# An antibody Fv against a Streptomyces UTRA domain

The target, a UTRA domain-containing protein from Streptomyces, shown as what may be a single domain: MRALTQDIAIEDNAPYYLLEVTRQPGQKDEITEDVMSGAAVREAIVLELAVGTGEIEQNDPSEVVVRWTHRGQTTRSCTYSKVC

The starting antibody Fv: VH: EVQLVESGAEVKKPGASVKVSCKASGYTHFFKLMHWVRQAPGQRLEWMGWIYPGSGDTKYSQKFQDRVTITRDTSASTAYMELSSLRSEDTAIYYCARGPGPEYFDEDEENVIVIVYWGQGTLVTVSS VL: QSALTQPASVSGSPGQSITISCTGTSSNIGRYGKVSWFQQHPGKAPKLMLYDDSGLFSGVSSRFSGSKSGNTASLTISGLQAEDEADYYCSSSASGGKAVFGGGTKLTVL

Here is the predicted structure of the unmutated complex.
Amino acid sequence: MRALTQDIAIEDNAPYYLLEVTRQPGQKDEITEDVMSGAAVREAIVLELAVGTGEIEQNDPSEVVVRWTHRGQTTRSCTYSKVC
Amino acid sequence: EVQLVESGAEVKKPGASVKVSCKASGYTHFFKLMHWVRQAPGQRLEWMGWIYPGSGDTKYSQKFQDRVTITRDTSASTAYMELSSLRSEDTAIYYCARGPGPEYFDEDEENVIVIVYWGQGTLVTVSS
Amino acid sequence: QSALTQPASVSGSPGQSITISCTGTSSNIGRYGKVSWFQQHPGKAPKLMLYDDSGLFSGVSSRFSGSKSGNTASLTISGLQAEDEADYYCSSSASGGKAVFGGGTKLTVL
């Protein structure tokens, strides 16, 4: 089985808070917030990293950060913080 | 879990228009694009276009660009595909589908599009 | 606008391996890579099986595998089973931020 579940530090059974910031040319940043299960976070990260140019910037059980760049500028970031 | 629920089947006469809706529910904000794909009976899948619901930006297949309009209502988490000037060969199942895509489309960049989740399909029948 | 090229049909016996090819051009598979594969049973919506040329989607059997070389991607199904009988489609990105599908392959399990 090919697993794209890299050593992502997410704890599947814990809840995580999502903060997503997306930049669009000529517009204000788009901010999305949500609460997700760790399992849902892992699936989202795996799929987004497999098909995009995002990179894990921080990989800790309490907080995982994924960031996308275009020409050296951040175009999107997702911060998943464990809810304790 | 992402769920895409489309509107019910339609019967139309040639020359009419049809508008199919697709309501997204569950955790969908990571999948930035909503696609429309059709399949005539016994035929292959045909990509029609996508909408980026955040901005309203669209891209259309050259085959359909003169007759298709894709729109959305962000407050209802719903996308729409309208096909005008219907002909009998437009009889098909119309699917909405969702997946990730690049945050910035640039002709000079490698833009990757993957379709992941599919609606149940909407049968549109065009007959006299 | 061109469909990716797939064989119209492929057949195999239970327990065998089969391979379905998907050939594009330098303006789609060759430029963008990251081919996806979909399975479609009669009357059902397509189901994502593989993405990123070889990535196994959640819940899909490891009997499914994929590869890509140049402009050609391949889907291989090992240990063929009756439920694998379906239509299979590949897809890729195309120029201008668009997507394209292959023509589809009917897999028959004899």

Numbering runs sequentially along each chain. Antibody residues are labelled heavy or light, and all others belong to the target.

At the start, CDR-H1 lies against target strands bearing Leu18, Asp34, Met36 and Tyr80. CDR-H3 reaches Val51, His70, Arg71 and Arg76, while the light chain meets a helical stretch at Leu47 and Ala50. Every structure and outcome here is computed, with nothing measured in an experiment.

## CDR-H1 and the rim around Leu47 and Val51

The first variant has leucine in place of heavy His29, which rests on Leu18, Thr32 and Asp34. Predicted binding is weaker, and the variant finds no reliable placement on the target. This partly polar surface may need histidine's ability to hydrogen-bond, which leucine lacks.

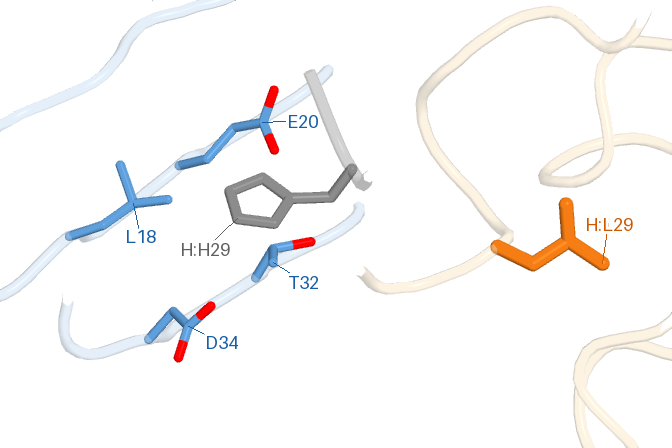
Leucine in place of heavy His29, overlaid on the earlier pose near Leu18, Thr32 and Asp34, with the old side chain gray, the new one orange and the target's residues blue. In every panel, a dashed line is a polar contact in that particular model; the description keeps to bonds found in a majority of the models.

Next comes phenylalanine in place of heavy Tyr27, a CDR-H1 residue lying against Met36. Predicted affinity is essentially unchanged. The ring keeps Met36 and also meets Ala44, suggesting that the tyrosine hydroxyl contributes little.

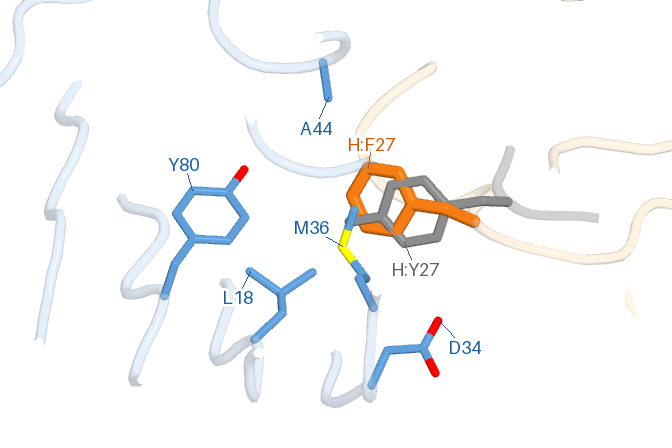
Phenylalanine in place of heavy Tyr27, with Asp34, Met36 and Ala44.

One variant pairs isoleucine in place of heavy Val112, which touches Val51 from CDR-H3, with arginine in place of light Leu56, a CDR-L2 residue with no lasting contact. The predicted effect is neutral. Isoleucine still meets Val51 and arginine finds no steady partner, so the interface gains little.

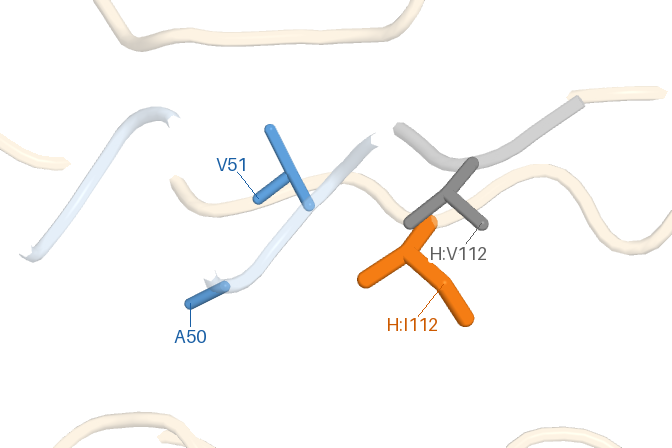
Isoleucine in place of heavy Val112, beside Ala50 and Val51.

Aspartate in place of heavy Lys32 comes with glutamate in place of light Phe57. The lysine forms a salt bridge with Glu20 and sits against the like-charged Arg76, while the phenylalanine covers Leu47. The pair is predicted to destabilize the complex, and no dependable pose emerges. An acid facing Glu20 could be repelled, and another would cover hydrophobic Leu47 poorly, but either change could be responsible.

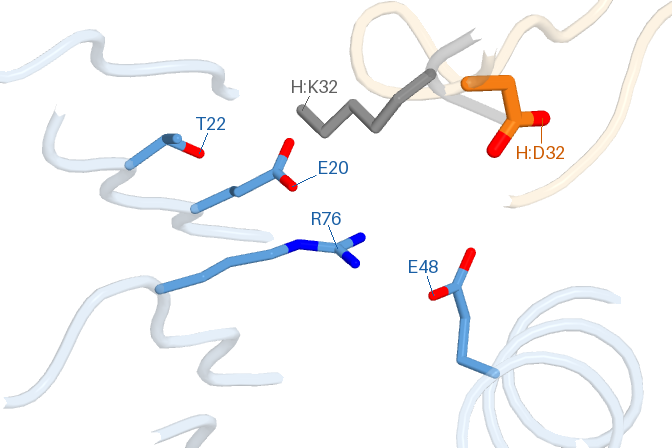
Aspartate in place of heavy Lys32, overlaid on the earlier pose near Glu20 and Arg76.

Another variant has histidine in place of heavy Tyr27, the ring against Met36. Predicted affinity rises, making this the best design so far. Histidine keeps the Met36 contact and adds a hydrogen bond to Asp34. Since phenylalanine makes no difference here, the likely benefit is a ring that also offers a well-placed polar nitrogen.

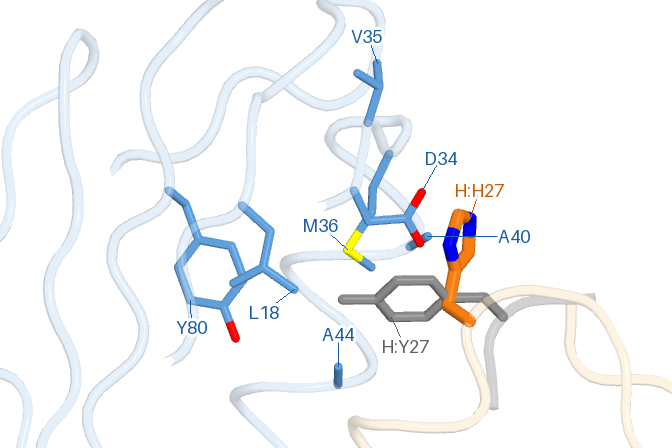
Histidine in place of heavy Tyr27, with Asp34 and Met36.

On that background, arginine in place of heavy Val112 joins leucine in place of light Phe57. The valine touches Val51, and the phenylalanine now meets both Glu43 and Leu47. The changes are predicted to be tolerated, without gain, and are not kept. Arginine still lies against Val51, leucine retains only Glu43, and heavy Phe30 loses a backbone hydrogen bond to Arg76. Heavy position 112 seems undemanding, perhaps because arginine's aliphatic stem can stand in for valine.

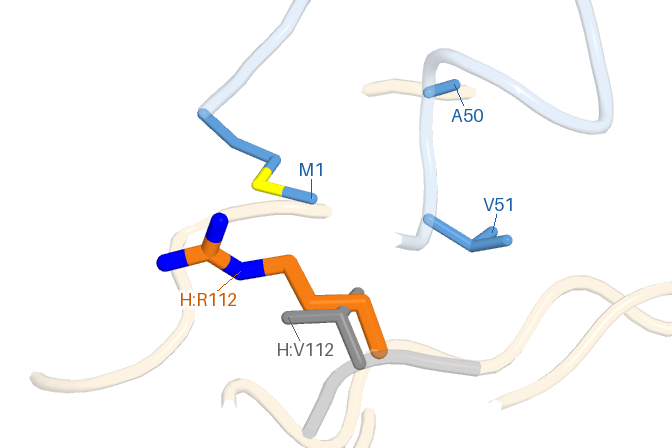
Arginine in place of heavy Val112, near Ala50 and Val51.

## CDR-H1 and CDR-H2 between Tyr80 and Glu30

The next variant has asparagine in place of heavy Phe30 and tyrosine in place of heavy Gly54. The phenylalanine sits against Met36, Ala44 and Tyr80, while the glycine, in CDR-H2, has no steady partner. The predicted effect is positive, and both changes are carried forward.

Asparagine keeps Ala44 and hydrogen-bonds to Tyr80. Tyrosine spreads over Thr22, Gln24, Gln27 and Glu30, and bonds to the backbone of Gln24 and Lys28. Heavy Lys32 loses its Glu20 salt bridge but also moves clear of Arg76. The added surface is a plausible source of the gain, though neither change can be credited alone.

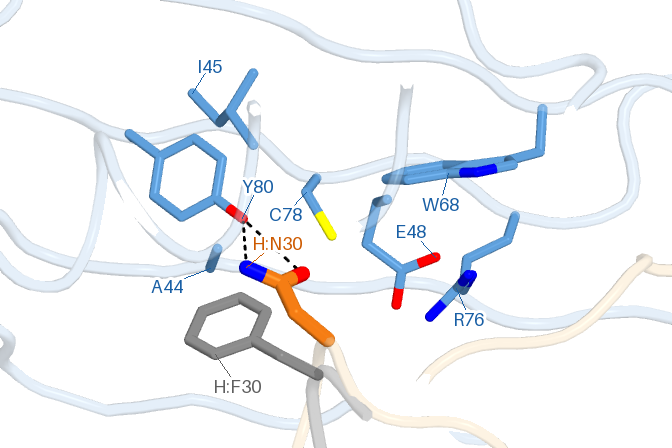
Asparagine in place of heavy Phe30, with Ala44, Glu48 and Tyr80.

Phenylalanine then goes in place of heavy Asn30, the partner of Ala44 and Tyr80, along with aspartate in place of heavy Tyr54, which spans the Gln24 loop and Glu30. Predicted affinity falls. Phenylalanine regains Met36 but cannot hydrogen-bond to Tyr80, and aspartate gives up the loop contacts while bringing a negative charge near Glu30. Both may contribute, and the return of the heavy Lys32 salt bridge does not compensate.

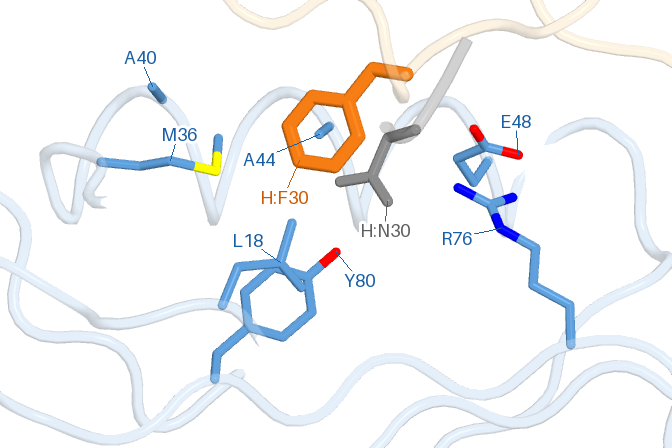
Phenylalanine in place of heavy Asn30, with Met36, Ala44 and Tyr80.

## The light chain beside the helix

This variant has methionine in place of light Tyr51, a framework residue lying on Val46, Leu47 and Ala50. The change is predicted to stabilize the complex and is kept. Methionine moves onto Val51 as the whole pose shifts. Heavy His29 gains a hydrogen bond to Glu48 and heavy Asn30 one to the Ala44 backbone, while heavy Tyr54 leaves Thr22 and Gln24. A slimmer, flexible side chain may let the antibody settle so that CDR-H1 fits better.

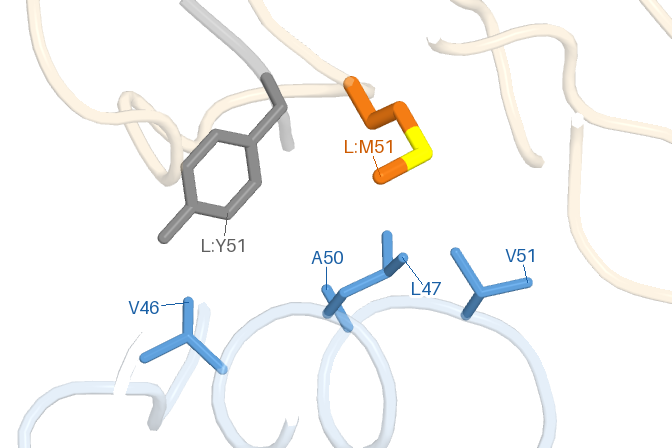
Methionine in place of light Tyr51, with Leu47, Ala50 and Val51.

Nearby in CDR-L2, threonine is tried in place of light Asp53, which only grazes Met1 and Arg2. Predicted binding stays level, so aspartate remains. Threonine makes no lasting contact, and the brush with the target's N-terminus appears dispensable.

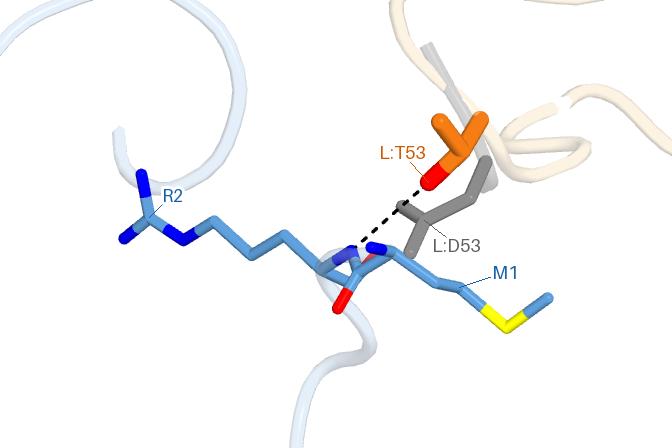
Threonine in place of light Asp53, near Met1 and Arg2.

Tyrosine now goes in place of both heavy His27, which engages Asp34 and Met36, and light Met51, which touches Val51. Predicted binding is much weaker. The pose shifts, heavy Tyr27 has no steady contact, and light Tyr51 returns to Leu47 and Ala50. Heavy His29 loses its hydrogen bonds to Glu48 and Tyr80. The result agrees with the earlier single changes, though it does not show how the loss divides between them.

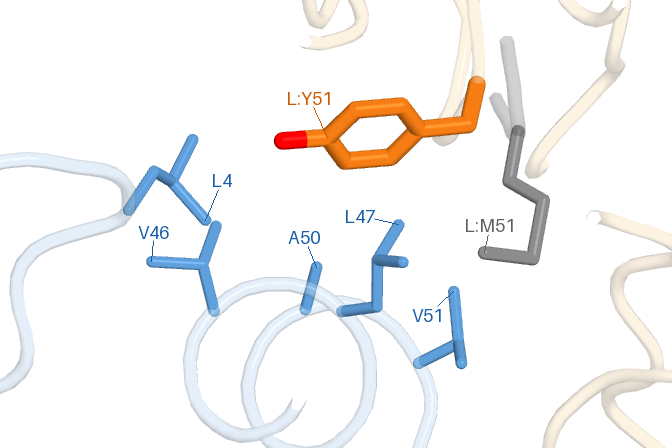
Tyrosine in place of light Met51, with Leu47, Ala50 and Val51.

## The heavy chain around Gln24, Glu30 and Arg71

Histidine in place of heavy Tyr54 is combined with glutamate in place of light Asp52. The tyrosine now lies on Glu30 and bonds to the backbone of Lys28 and Asp29, while the aspartate has no steady partner. The predicted effect is negligible, and neither change is adopted. Histidine preserves the Glu30 contact and the Lys28 bond, and glutamate stays unengaged. Another polar ring can apparently do much of tyrosine's job.

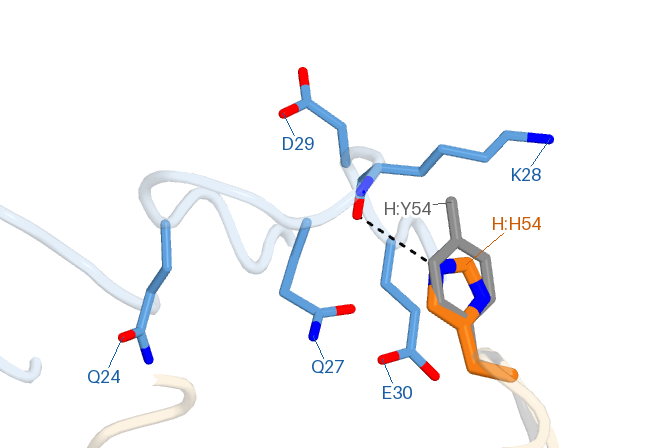
Histidine in place of heavy Tyr54, with Lys28, Asp29 and Glu30.

Aspartate in place of heavy Tyr54 is then tested alone, at the same contacts with Lys28, Asp29 and Glu30. It is predicted to be severely damaging. The backbone bonds disappear, the new carboxylate sits near Glu30, and the pose shifts, costing heavy Lys32 the salt bridge it has formed with Glu30. Given histidine's showing, the likely cause is charge repulsion together with the loss of a hydrogen-bonding ring.

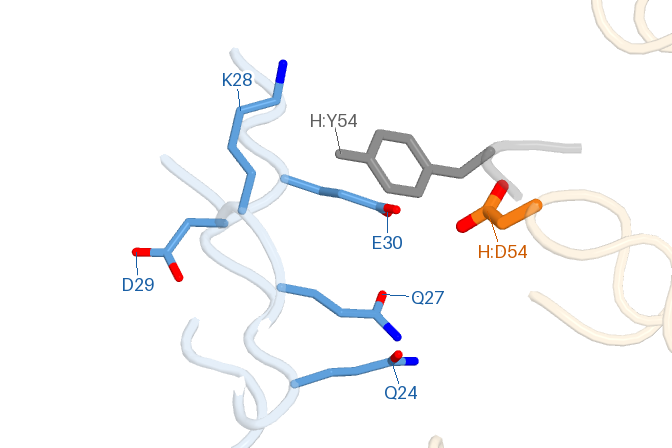
Aspartate in place of heavy Tyr54, with Lys28, Asp29 and Glu30.

Another variant has arginine in place of heavy Ser55, which just brushes Gln27, and methionine in place of heavy Phe105, which lies on Thr22 and Gln24 from CDR-H3. The predicted effect is negative. Both new side chains meet Gln24, but the Thr22 contact is gone, and heavy His29 loses its packing against Thr32 and Tyr80. Either the missing ring or the bulky arginine might unsettle the fit.

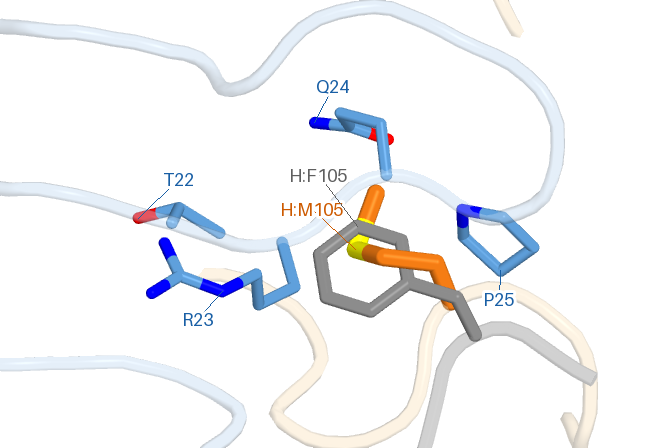
Methionine in place of heavy Phe105, with Thr22 and Gln24.

Alanine in place of heavy Ser55, at the fringe near Gln27, accompanies aspartate in place of heavy Glu107, which hydrogen-bonds to His70 and forms a salt bridge with Arg71. Predicted affinity holds steady, and the best design so far stands. Alanine still skims Gln27, while the shorter acid hardly reaches Arg71. The lost bonds may be worth little, or may be offset by new contacts of heavy Tyr52 with Glu30 and heavy Tyr54 with Gln24.

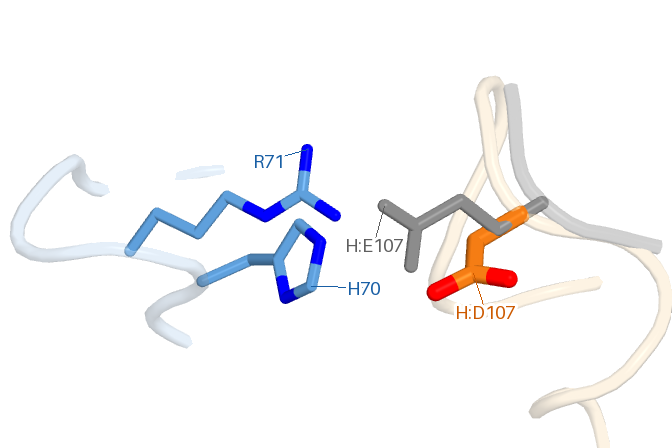
Aspartate in place of heavy Glu107, with His70 and Arg71.

Leucine in place of heavy Thr28 is paired with methionine in place of heavy Pro53. Neither original residue, in CDR-H1 and CDR-H2 respectively, has a lasting target contact. The pair is predicted to be advantageous and is carried forward. The new side chains have no steady contact either, although heavy Asp106 gains a salt bridge with Arg71 and heavy Glu1 moves away from the like-charged Glu43. Direct contacts do not explain the gain, and an effect on loop shape is only a guess.

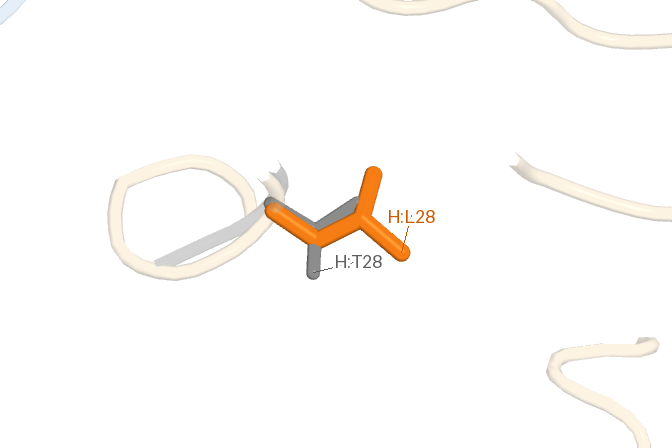
Leucine in place of heavy Thr28, with no target residue near enough to draw.

Tyrosine in place of heavy Phe105 comes with arginine in place of light Ser54. The phenylalanine now lies on Gln24 and Gln27, with a backbone hydrogen bond to Gln24, while the serine has no steady partner. Predicted binding is about the same, so neither is kept. Tyrosine meets Gln24 and Pro25, and arginine reaches Leu4, but heavy Asp106 loses its salt bridge and heavy Tyr54 its bond to Asp29. The gains and losses seem to cancel.

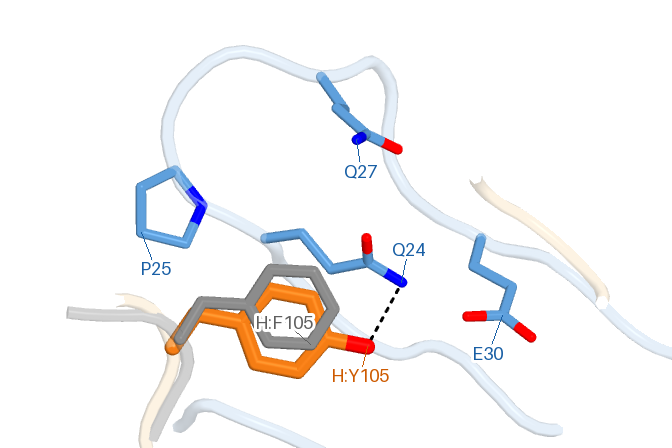
Tyrosine in place of heavy Phe105, with Gln24, Pro25 and Gln27.

## The interface as a whole

The best design overall: VH: EVQLVESGAEVKKPGASVKVSCKASGHLHNFKLMHWVRQAPGQRLEWMGWIYMYSGDTKYSQKFQDRVTITRDTSASTAYMELSSLRSEDTAIYYCARGPGPEYFDEDEENVIVIVYWGQGTLVTVSS VL: QSALTQPASVSGSPGQSITISCTGTSSNIGRYGKVSWFQQHPGKAPKLMLMDDSGLFSGVSSRFSGSKSGNTASLTISGLQAEDEADYYCSSSASGGKAVFGGGTKLTVL

It differs from the start by heavy His27, Leu28, Asn30, Met53 and Tyr54, and light Met51. Its predicted binding is far stronger, and its interface is modelled with confidence.

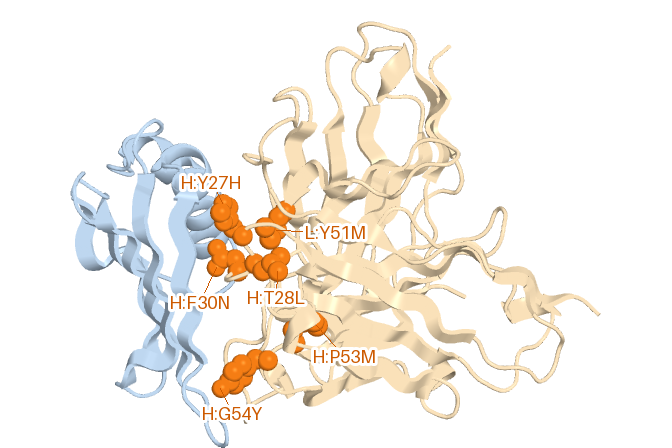
The final complex, with the target pale blue, the antibody pale orange and the side chains that differ from the start as orange spheres.

The predictions favor a CDR-H1 that combines packing with hydrogen bonds. Histidine suits heavy position 27, against Asp34 and Met36, and heavy position 29, against Leu18, Glu48 and Tyr80. Heavy Asn30 bonds to Ala44, Glu48 and Arg76, although its contribution is never isolated. At heavy position 54 they favor a polar ring, tyrosine or histidine, against Glu30 and the neighboring loop backbone. At light position 51 they favor flexible methionine on Val51 over tyrosine.

The modelled interface also has heavy Phe31 and light Phe57 covering Leu47, heavy Lys32 pairing with Glu20 and Glu30, heavy Glu103 bonding to Thr53 and Trp68, and CDR-H3 acids meeting Arg71. None of these is tested alone. Heavy position 112 and light positions 52 to 54 appear permissive.

Above all, the predictions argue against aspartate at heavy position 54, beside Glu30. They also disfavor leucine at heavy position 29 and a return to tyrosine at heavy 27 and light 51. On the evidence of paired changes only, they discourage acids at heavy 32 and light 57, and arginine at heavy 55 with methionine at heavy 105.